User: The target is a HigA family addiction module antidote protein from Advenella: MMKNHPHPGELLKANIIETSGVYVTEAAARLGVSRTTLSRLLNGRIGVSPDMALRLEKAGLSNARFWMDLQTNYELSKVDLKNLNHVRSLISK

The starting nanobody, numbered sequentially: EVQLVESGGGLVQPGGSLRLSCAASGFSVNSEAFIGWVRRAPGKGEELVARMMPLISYTSYADSVKGRFTISADISKNTAYLQMNSLRVEDTAVYYCAREGVYSRSGGFGIDYWGQGTLVTVSS

Structure prediction before any mutation:
Amino acid sequence: MMKNHPHPGELLKANIIETSGVYVTEAAARLGVSRTTLSRLLNGRIGVSPDMALRLEKAGLSNARFWMDLQTNYELSKVDLKNLNHVRSLISK
Amino acid sequence: EVQLVESGGGLVQPGGSLRLSCAASGFSVNSEAFIGWVRRAPGKGEELVARMMPLISYTSYADSVKGRFTISADISKNTAYLQMNSLRVEDTAVYYCAREGVYSRSGGFGIDYWGQGTLVTVSS
């Protein structure tokens, strides 16, 4: 079953590998990162950092805000809201 | 106002094909939002069947439909499609077009707009 919100690496893999046909090694070189770092991102082992988001924007892949919001949505989707039922308001009104 | 209008459902025999359409208005299907198809069958929960973001060439499918269903879009018509091939009785469901935005300021995410649904019945 598909996850409700995909890891940002899934979108990036689809764009780089499956549509553009650019090898991971070449993409890493253009982004100025190690092949290992890019591979981990594409496989969901690490998230999109602000540094990576800005590199993706400079490389012409949407803008950094898009990648950071995708990462934020992914991370929020992993939190079980039932674990937070005990949290009380800090606002008196 | 965002609207999603499905069409193309109907009765089909096992092994047959159908193409569903989702005409979108109030946003571009070629934008920073996911558009996809969710189905609901009697006695089963909702299943996200396929999802795409044309802007960055992203598509994904449920394992149950991979190789049989294809999601696509015609950007000039602002319309998404679900081509359903090799249909089986278990594909019988109401199919909903759905949109999920990327940008959220309230911490909310997930599907924010739904179509009315179109019924697909696979039966001899």

Reply: All structures and binding changes here are computed predictions, not laboratory measurements.

User: What does p.Tyr58Asn do in the binder's CDR2?

Reply: Tyr58 rests against target Pro6, Glu10 and Leu11. Predicted affinity falls with asparagine, and no reliable binding pose emerges. The small polar amide probably cannot cover this largely nonpolar patch.

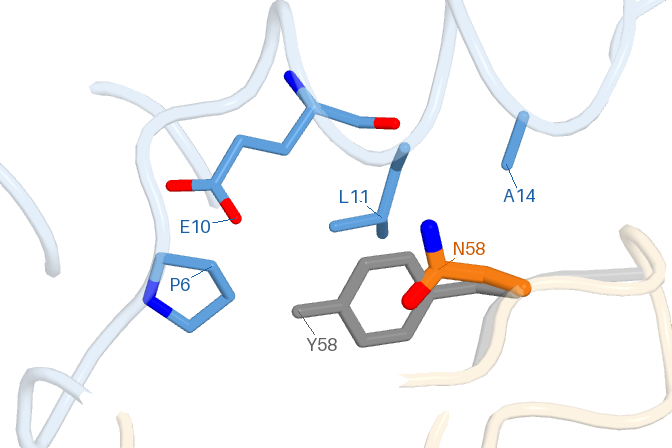
p.Tyr58Asn overlaid on the baseline pose, with the old side chain gray, the new one orange, and target Pro6, Glu10, Leu11 and Ala14 blue. The close-ups each come from a single predicted structure, whose polar contacts are dashed; only those that persist from model to model count as bonds in the text.

User: And p.Tyr58Trp?

Reply: In place of tyrosine on those three residues, tryptophan makes predicted affinity rise, and this candidate becomes the baseline. The larger ring keeps all three and adds target Ala14, probably burying more surface. Binder Ile56 also reaches target Asn15, while binder Arg51 leaves Pro6.

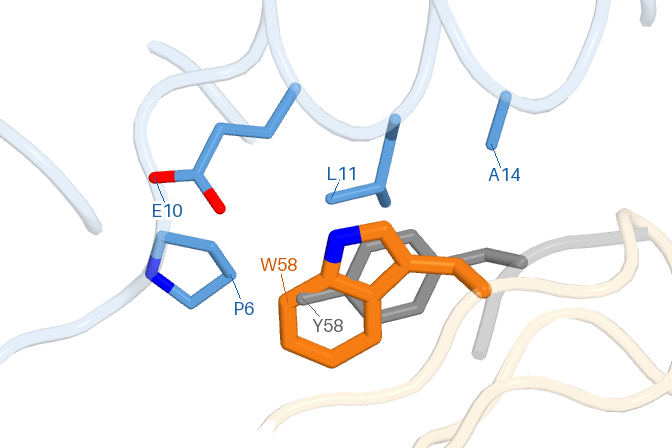
p.Tyr58Trp beside target Pro6, Glu10, Leu11 and Ala14.

User: What about p.Phe109Asn in CDR3?

Reply: Phe109 lies against target Asn73. Predicted affinity is about unchanged, so the baseline stays. Asparagine only grazes Asn73, suggesting the ring contributes little.

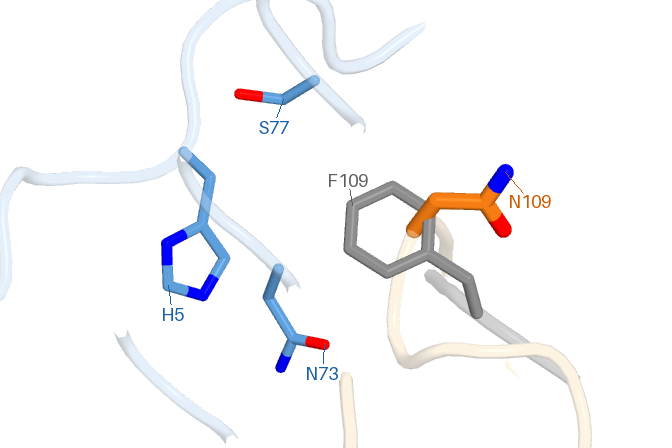
p.Phe109Asn near target His5, Asn73 and Ser77.

User: How does p.Ile111Pro fare in that loop?

Reply: Ile111 hardly reaches target Met2. Predicted affinity rises, and proline joins the baseline. Its ring settles against Met2 and may also steady CDR3 by restricting the backbone.

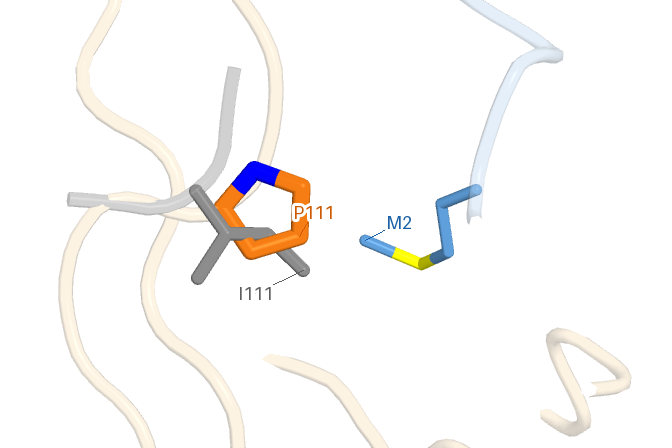
p.Ile111Pro beside target Met2.

User: What happens with p.Trp58Ile?

Reply: Trp58 covers target Pro6, Glu10, Leu11 and Ala14. Predicted affinity falls sharply, leaving the pose uncertain. Hydrophobicity alone seems insufficient here without a broad, flat ring.

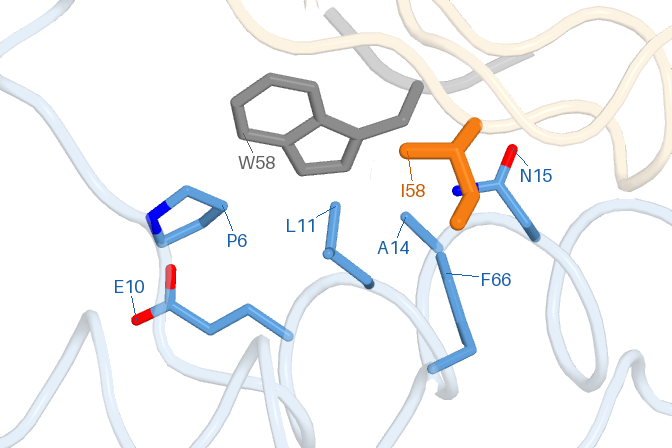
p.Trp58Ile among target Pro6, Glu10, Leu11, Ala14, Asn15 and Phe66.

User: And p.Arg51Tyr/p.Trp58Val/p.Pro111Ser?

Reply: Arg51 in CDR2 hydrogen-bonds to the backbone of target Asn4, Trp58 covers the Leu11 patch, and Pro111 meets Met2. There is a large fall in predicted affinity, with no dependable pose. Losing tryptophan may be enough, but the substitutions cannot be separated.

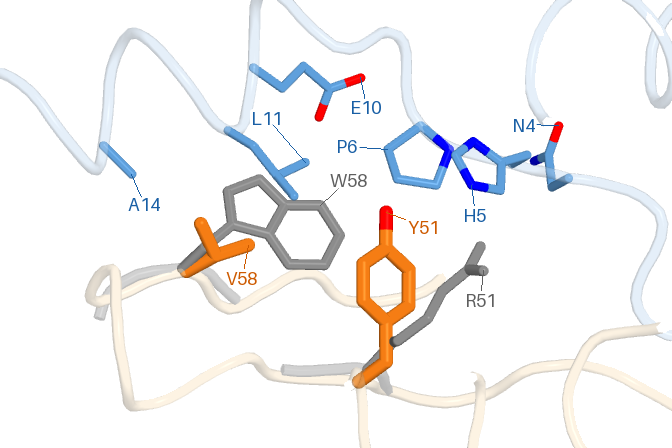
p.Trp58Val and p.Arg51Tyr overlaid on the baseline pose near target Asn4, Pro6, Glu10 and Leu11.

User: What about p.Phe34Val in CDR1?

Reply: Phe34 nestles among target Pro6, Leu11 and Leu70. Predicted affinity falls steeply, and the binder cannot be placed confidently. Valine is probably too short to fill this hydrophobic space.

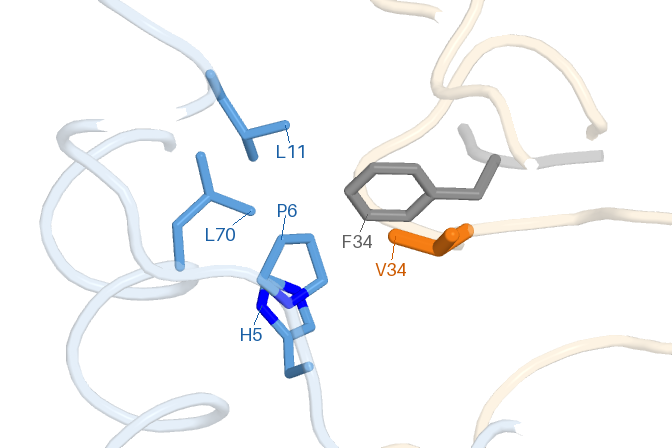
p.Phe34Val among target His5, Pro6, Leu11 and Leu70.

User: What does p.Pro111Met do?

Reply: Pro111 sits against target Met2. With methionine, predicted affinity falls a long way. The longer side chain only brushes Met2, as isoleucine does, so proline's compact shape or rigidity probably matters more than reach.

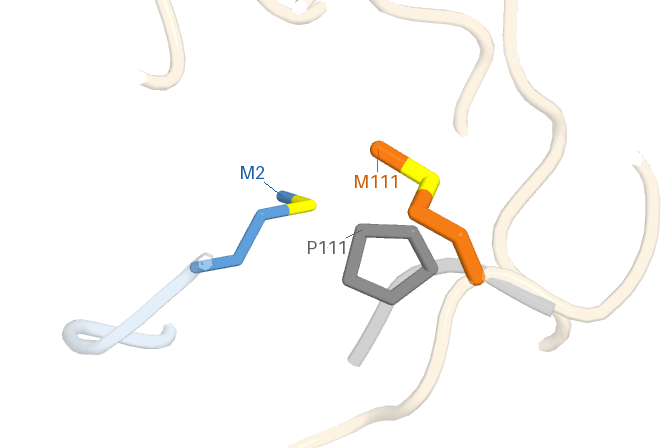
p.Pro111Met beside target Met2.

User: And p.Phe109Leu?

Reply: In the current baseline, Phe109 contacts target Leu76 and Ser77. Predicted affinity holds roughly level, and the baseline keeps phenylalanine. Leucine makes the same contacts, again suggesting that an aromatic ring is optional.

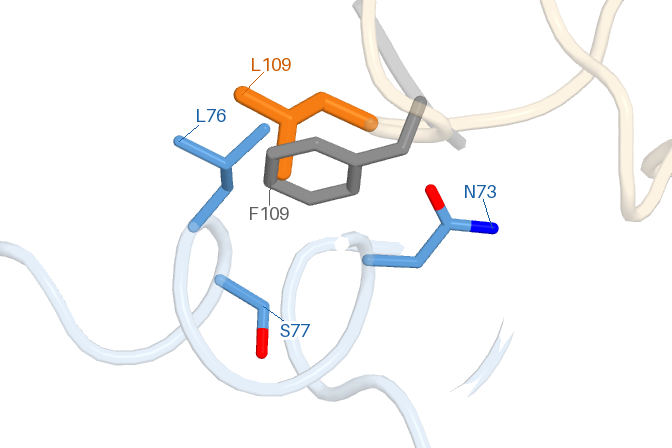
p.Phe109Leu near target Asn73, Leu76 and Ser77.

User: How about p.Glu32Phe/p.Met53Tyr/p.Phe109Lys?

Reply: Glu32 in CDR1 hydrogen-bonds to target Ser62 and leans on Phe66, Met53 in CDR2 bridges Leu11 and Phe66, and Phe109 meets Leu76 and Ser77. Predicted affinity falls heavily, with no trustworthy pose. Two new rings might crowd Phe66, though no single substitution can be blamed.

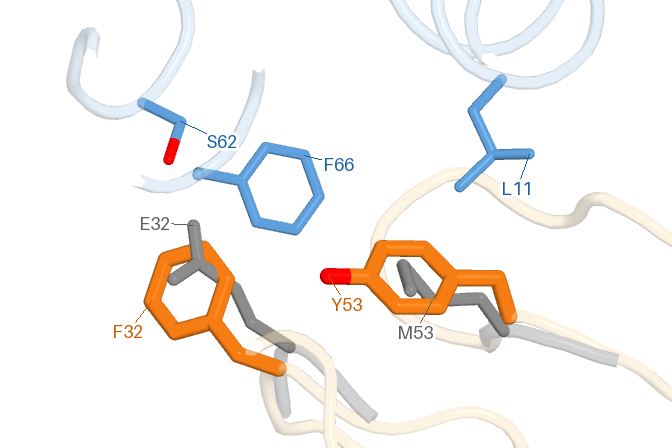
p.Glu32Phe and p.Met53Tyr overlaid on the baseline pose near target Leu11, Ser62 and Phe66.

User: What about p.Glu32His?

Reply: This replaces the glutamate touching target Ser62 and Phe66, and predicted affinity falls. Histidine preserves both the hydrogen bond and the packing. Elsewhere, binder Pro111 gains target Met1, and binder Trp58 loses Glu10. These contacts do not clearly explain the fall.

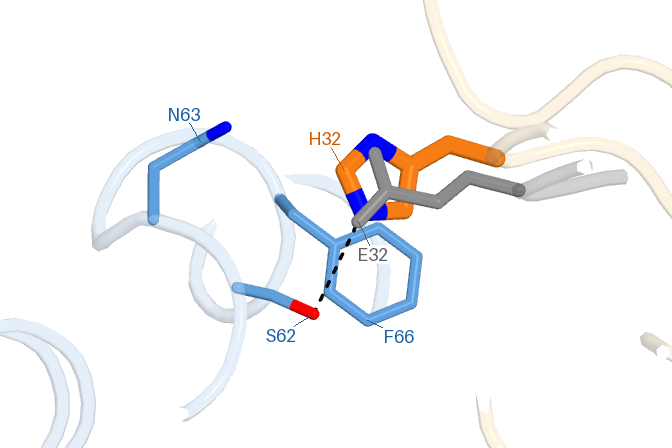
p.Glu32His beside target Ser62, Asn63 and Phe66.

User: And p.Met53Asp/p.Ile56Asp/p.Tyr103Phe?

Reply: Met53 touches target Leu11 and Phe66, its CDR2 neighbor Ile56 touches Leu11 and Asn15, and Tyr103 in CDR3 lies along Arg65 and Phe66. Predicted affinity falls greatly, and the pose is unresolved. Burying two carboxylates near Leu11 is plausibly costly, but the lost tyrosine hydroxyl could also matter.

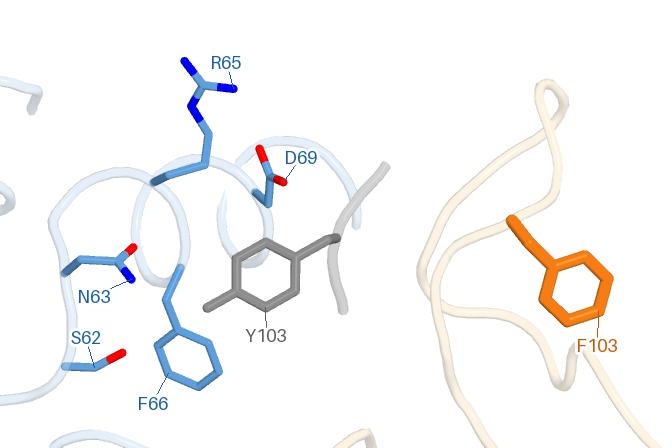
p.Tyr103Phe overlaid on the baseline pose near target Asn63, Arg65, Phe66 and Asp69.

User: What does p.Val102Lys do in CDR3?

Reply: Val102 fits against target Phe66, Asp69 and Leu70, and its backbone hydrogen-bonds to Asn73. Lysine brings a steep fall in predicted affinity and no reliable pose. Despite nearby Asp69, a long charged chain probably fits poorly in this mostly hydrophobic spot.

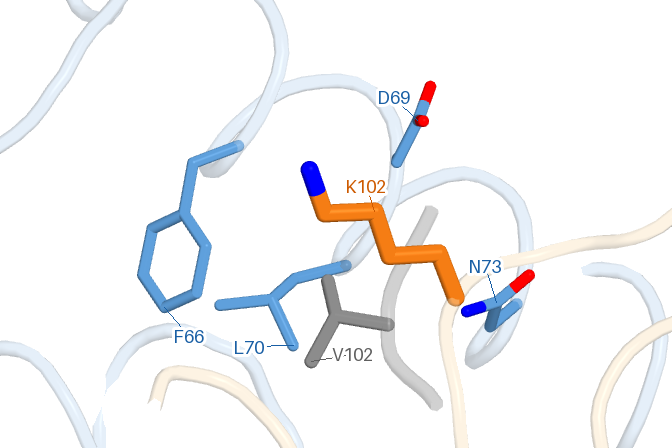
p.Val102Lys overlaid on the baseline pose among target Phe66, Asp69, Leu70 and Asn73.

User: How does p.Ile56Asn/p.Gly101Ala/p.Ser104Gly fare?

Reply: Ile56 contacts target Leu11 and Asn15, while CDR3's Gly101 and Ser104 skim Asn73 and Asp69, respectively. Predicted affinity scarcely moves, so the baseline stands. Asn56 keeps Leu11 and forms a backbone-to-backbone hydrogen bond with Asn15, but neither Ala101 nor Gly104 makes consistent contact. Binder Ser57 gains a hydrogen bond to target Thr19, and binder Val38 loses Met2. Gains and losses may cancel.

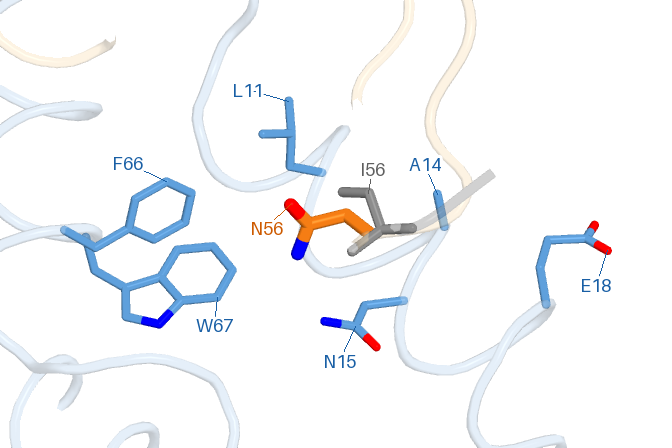
p.Ile56Asn near target Leu11, Asn15, Phe66 and Trp67.

User: What about p.Glu100Ser in CDR3?

Reply: Glu100 makes only glancing contact with target Met2 and His5. Predicted affinity falls sharply, without a convincing pose. Such light contacts do not explain this, though glutamate might support the loop's shape.

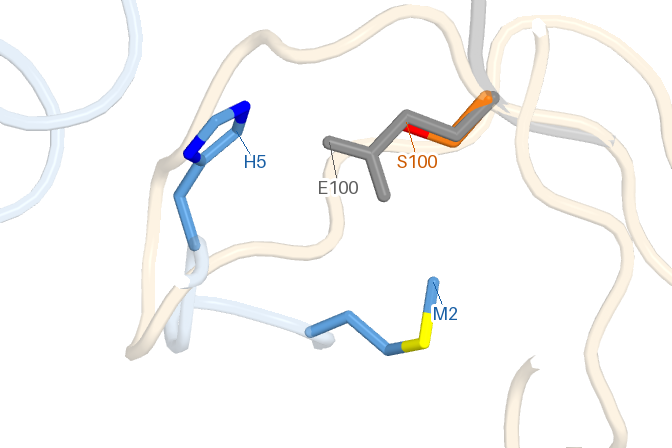
p.Glu100Ser overlaid on the baseline pose near target Met2 and His5.

User: And p.Glu32Ile?

Reply: Glu32 hydrogen-bonds to target Ser62 and touches Phe66. Predicted affinity falls far below the baseline, and placement becomes uncertain. Unlike glutamate or histidine, isoleucine has no side-chain hydrogen-bonding group, which may explain why it fares worse than either.

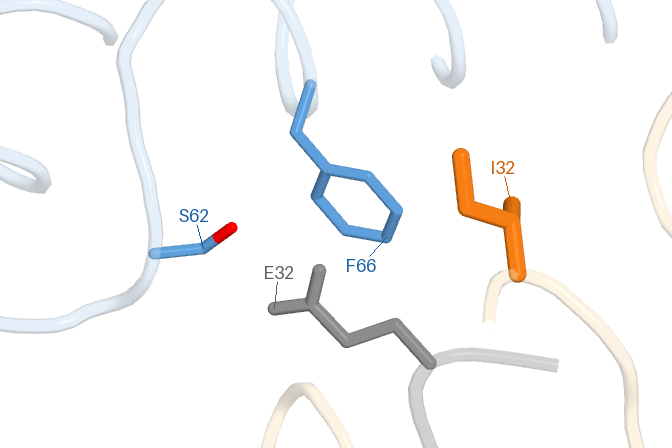
p.Glu32Ile beside target Ser62 and Phe66.

User: What happens with p.Ile56His/p.Ser57Gly/p.Phe109Leu?

Reply: Ile56 touches target Leu11 and Asn15, Ser57 hydrogen-bonds to Glu18, and Phe109 meets Leu76 and Ser77. Predicted affinity rises, and all three substitutions enter the baseline.

His56 hydrogen-bonds to target Asn15 and Ser62, pairs backbones with Asn15, and rests against Phe66 and Trp67. Gly57 only skims target Ala14 and Glu18, while Leu109 adds Asn73 to that position's contacts. Binder Trp58 and Tyr103 gain hydrogen bonds to target Glu10 and Asn63, respectively, and binder Val38 loses Met2.

Since p.Phe109Leu alone is neutral, the CDR2 pair probably matters more. Histidine may bridge two parts of the target while glycine lets the loop adjust, but neither is tested alone.

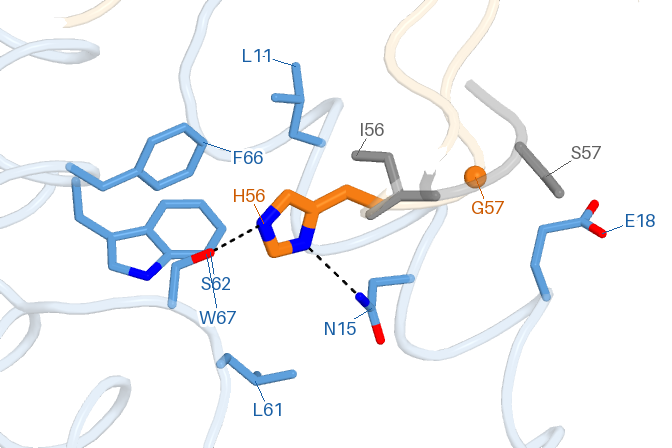
p.Ile56His and p.Ser57Gly near target Asn15, Glu18, Ser62, Phe66 and Trp67.

User: And p.Trp58Gly?

Reply: Trp58 now hydrogen-bonds to target Glu10 while covering it, Pro6, Leu11 and Ala14. Predicted affinity falls drastically, and no credible pose remains. Removing the side chain presumably leaves that patch bare.

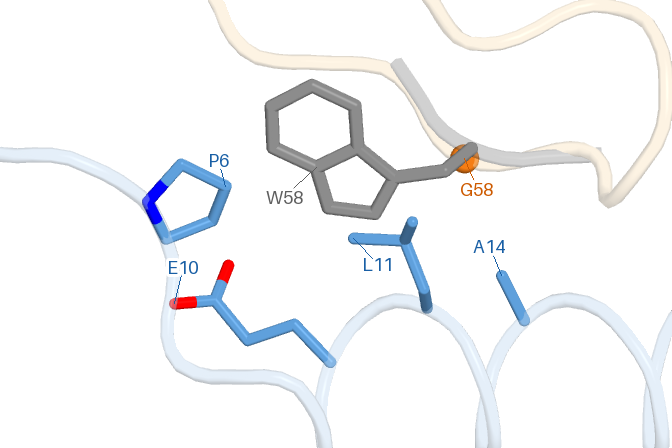
p.Trp58Gly overlaid on the baseline pose near target Pro6, Glu10, Leu11 and Ala14.

User: Which candidate ranks highest overall?

Reply: The one carrying p.Ile56His/p.Ser57Gly/p.Tyr58Trp/p.Phe109Leu/p.Ile111Pro, with predicted affinity far above the start: EVQLVESGGGLVQPGGSLRLSCAASGFSVNSEAFIGWVRRAPGKGEELVARMMPLHGWTSYADSVKGRFTISADISKNTAYLQMNSLRVEDTAVYYCAREGVYSRSGGLGPDYWGQGTLVTVSS

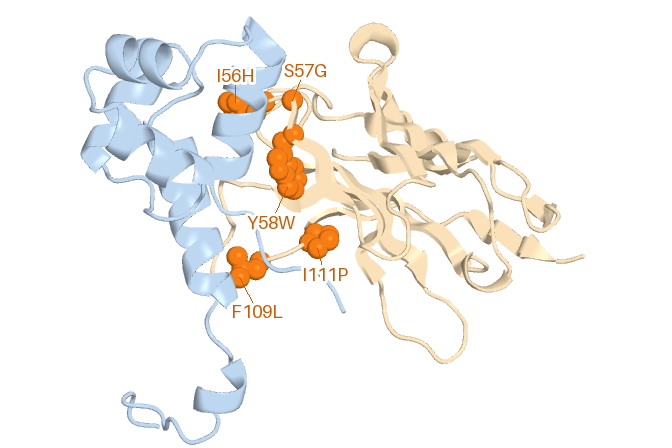
The final complex, with the target pale blue, the binder pale orange and side chains that differ from the start as orange spheres.

User: What does this target want from a binder?

Reply: The predictions favor well-fitted hydrophobic cover over target Pro6, Leu11, Phe66 and Leu70. On the binder, that means a broad ring at 58, preferably tryptophan, phenylalanine at 34 and compact valine at 102, with proline at 111 against target Met2. Binder Met53 and Tyr103 add packing and Arg51 a hydrogen bond, though these are varied only in combinations.

Around that core, the predictions favor glutamate at binder positions 32 and 100, and His56 together with Gly57. Position 109 is tolerant, accepting phenylalanine, leucine or asparagine.

They argue against shrinking 34 or 58, placing lysine at 102 or a nonpolar residue at 32, and replacing Glu100 or Pro111. Acidic residues at 53 and 56 also look unfavorable, with less certainty.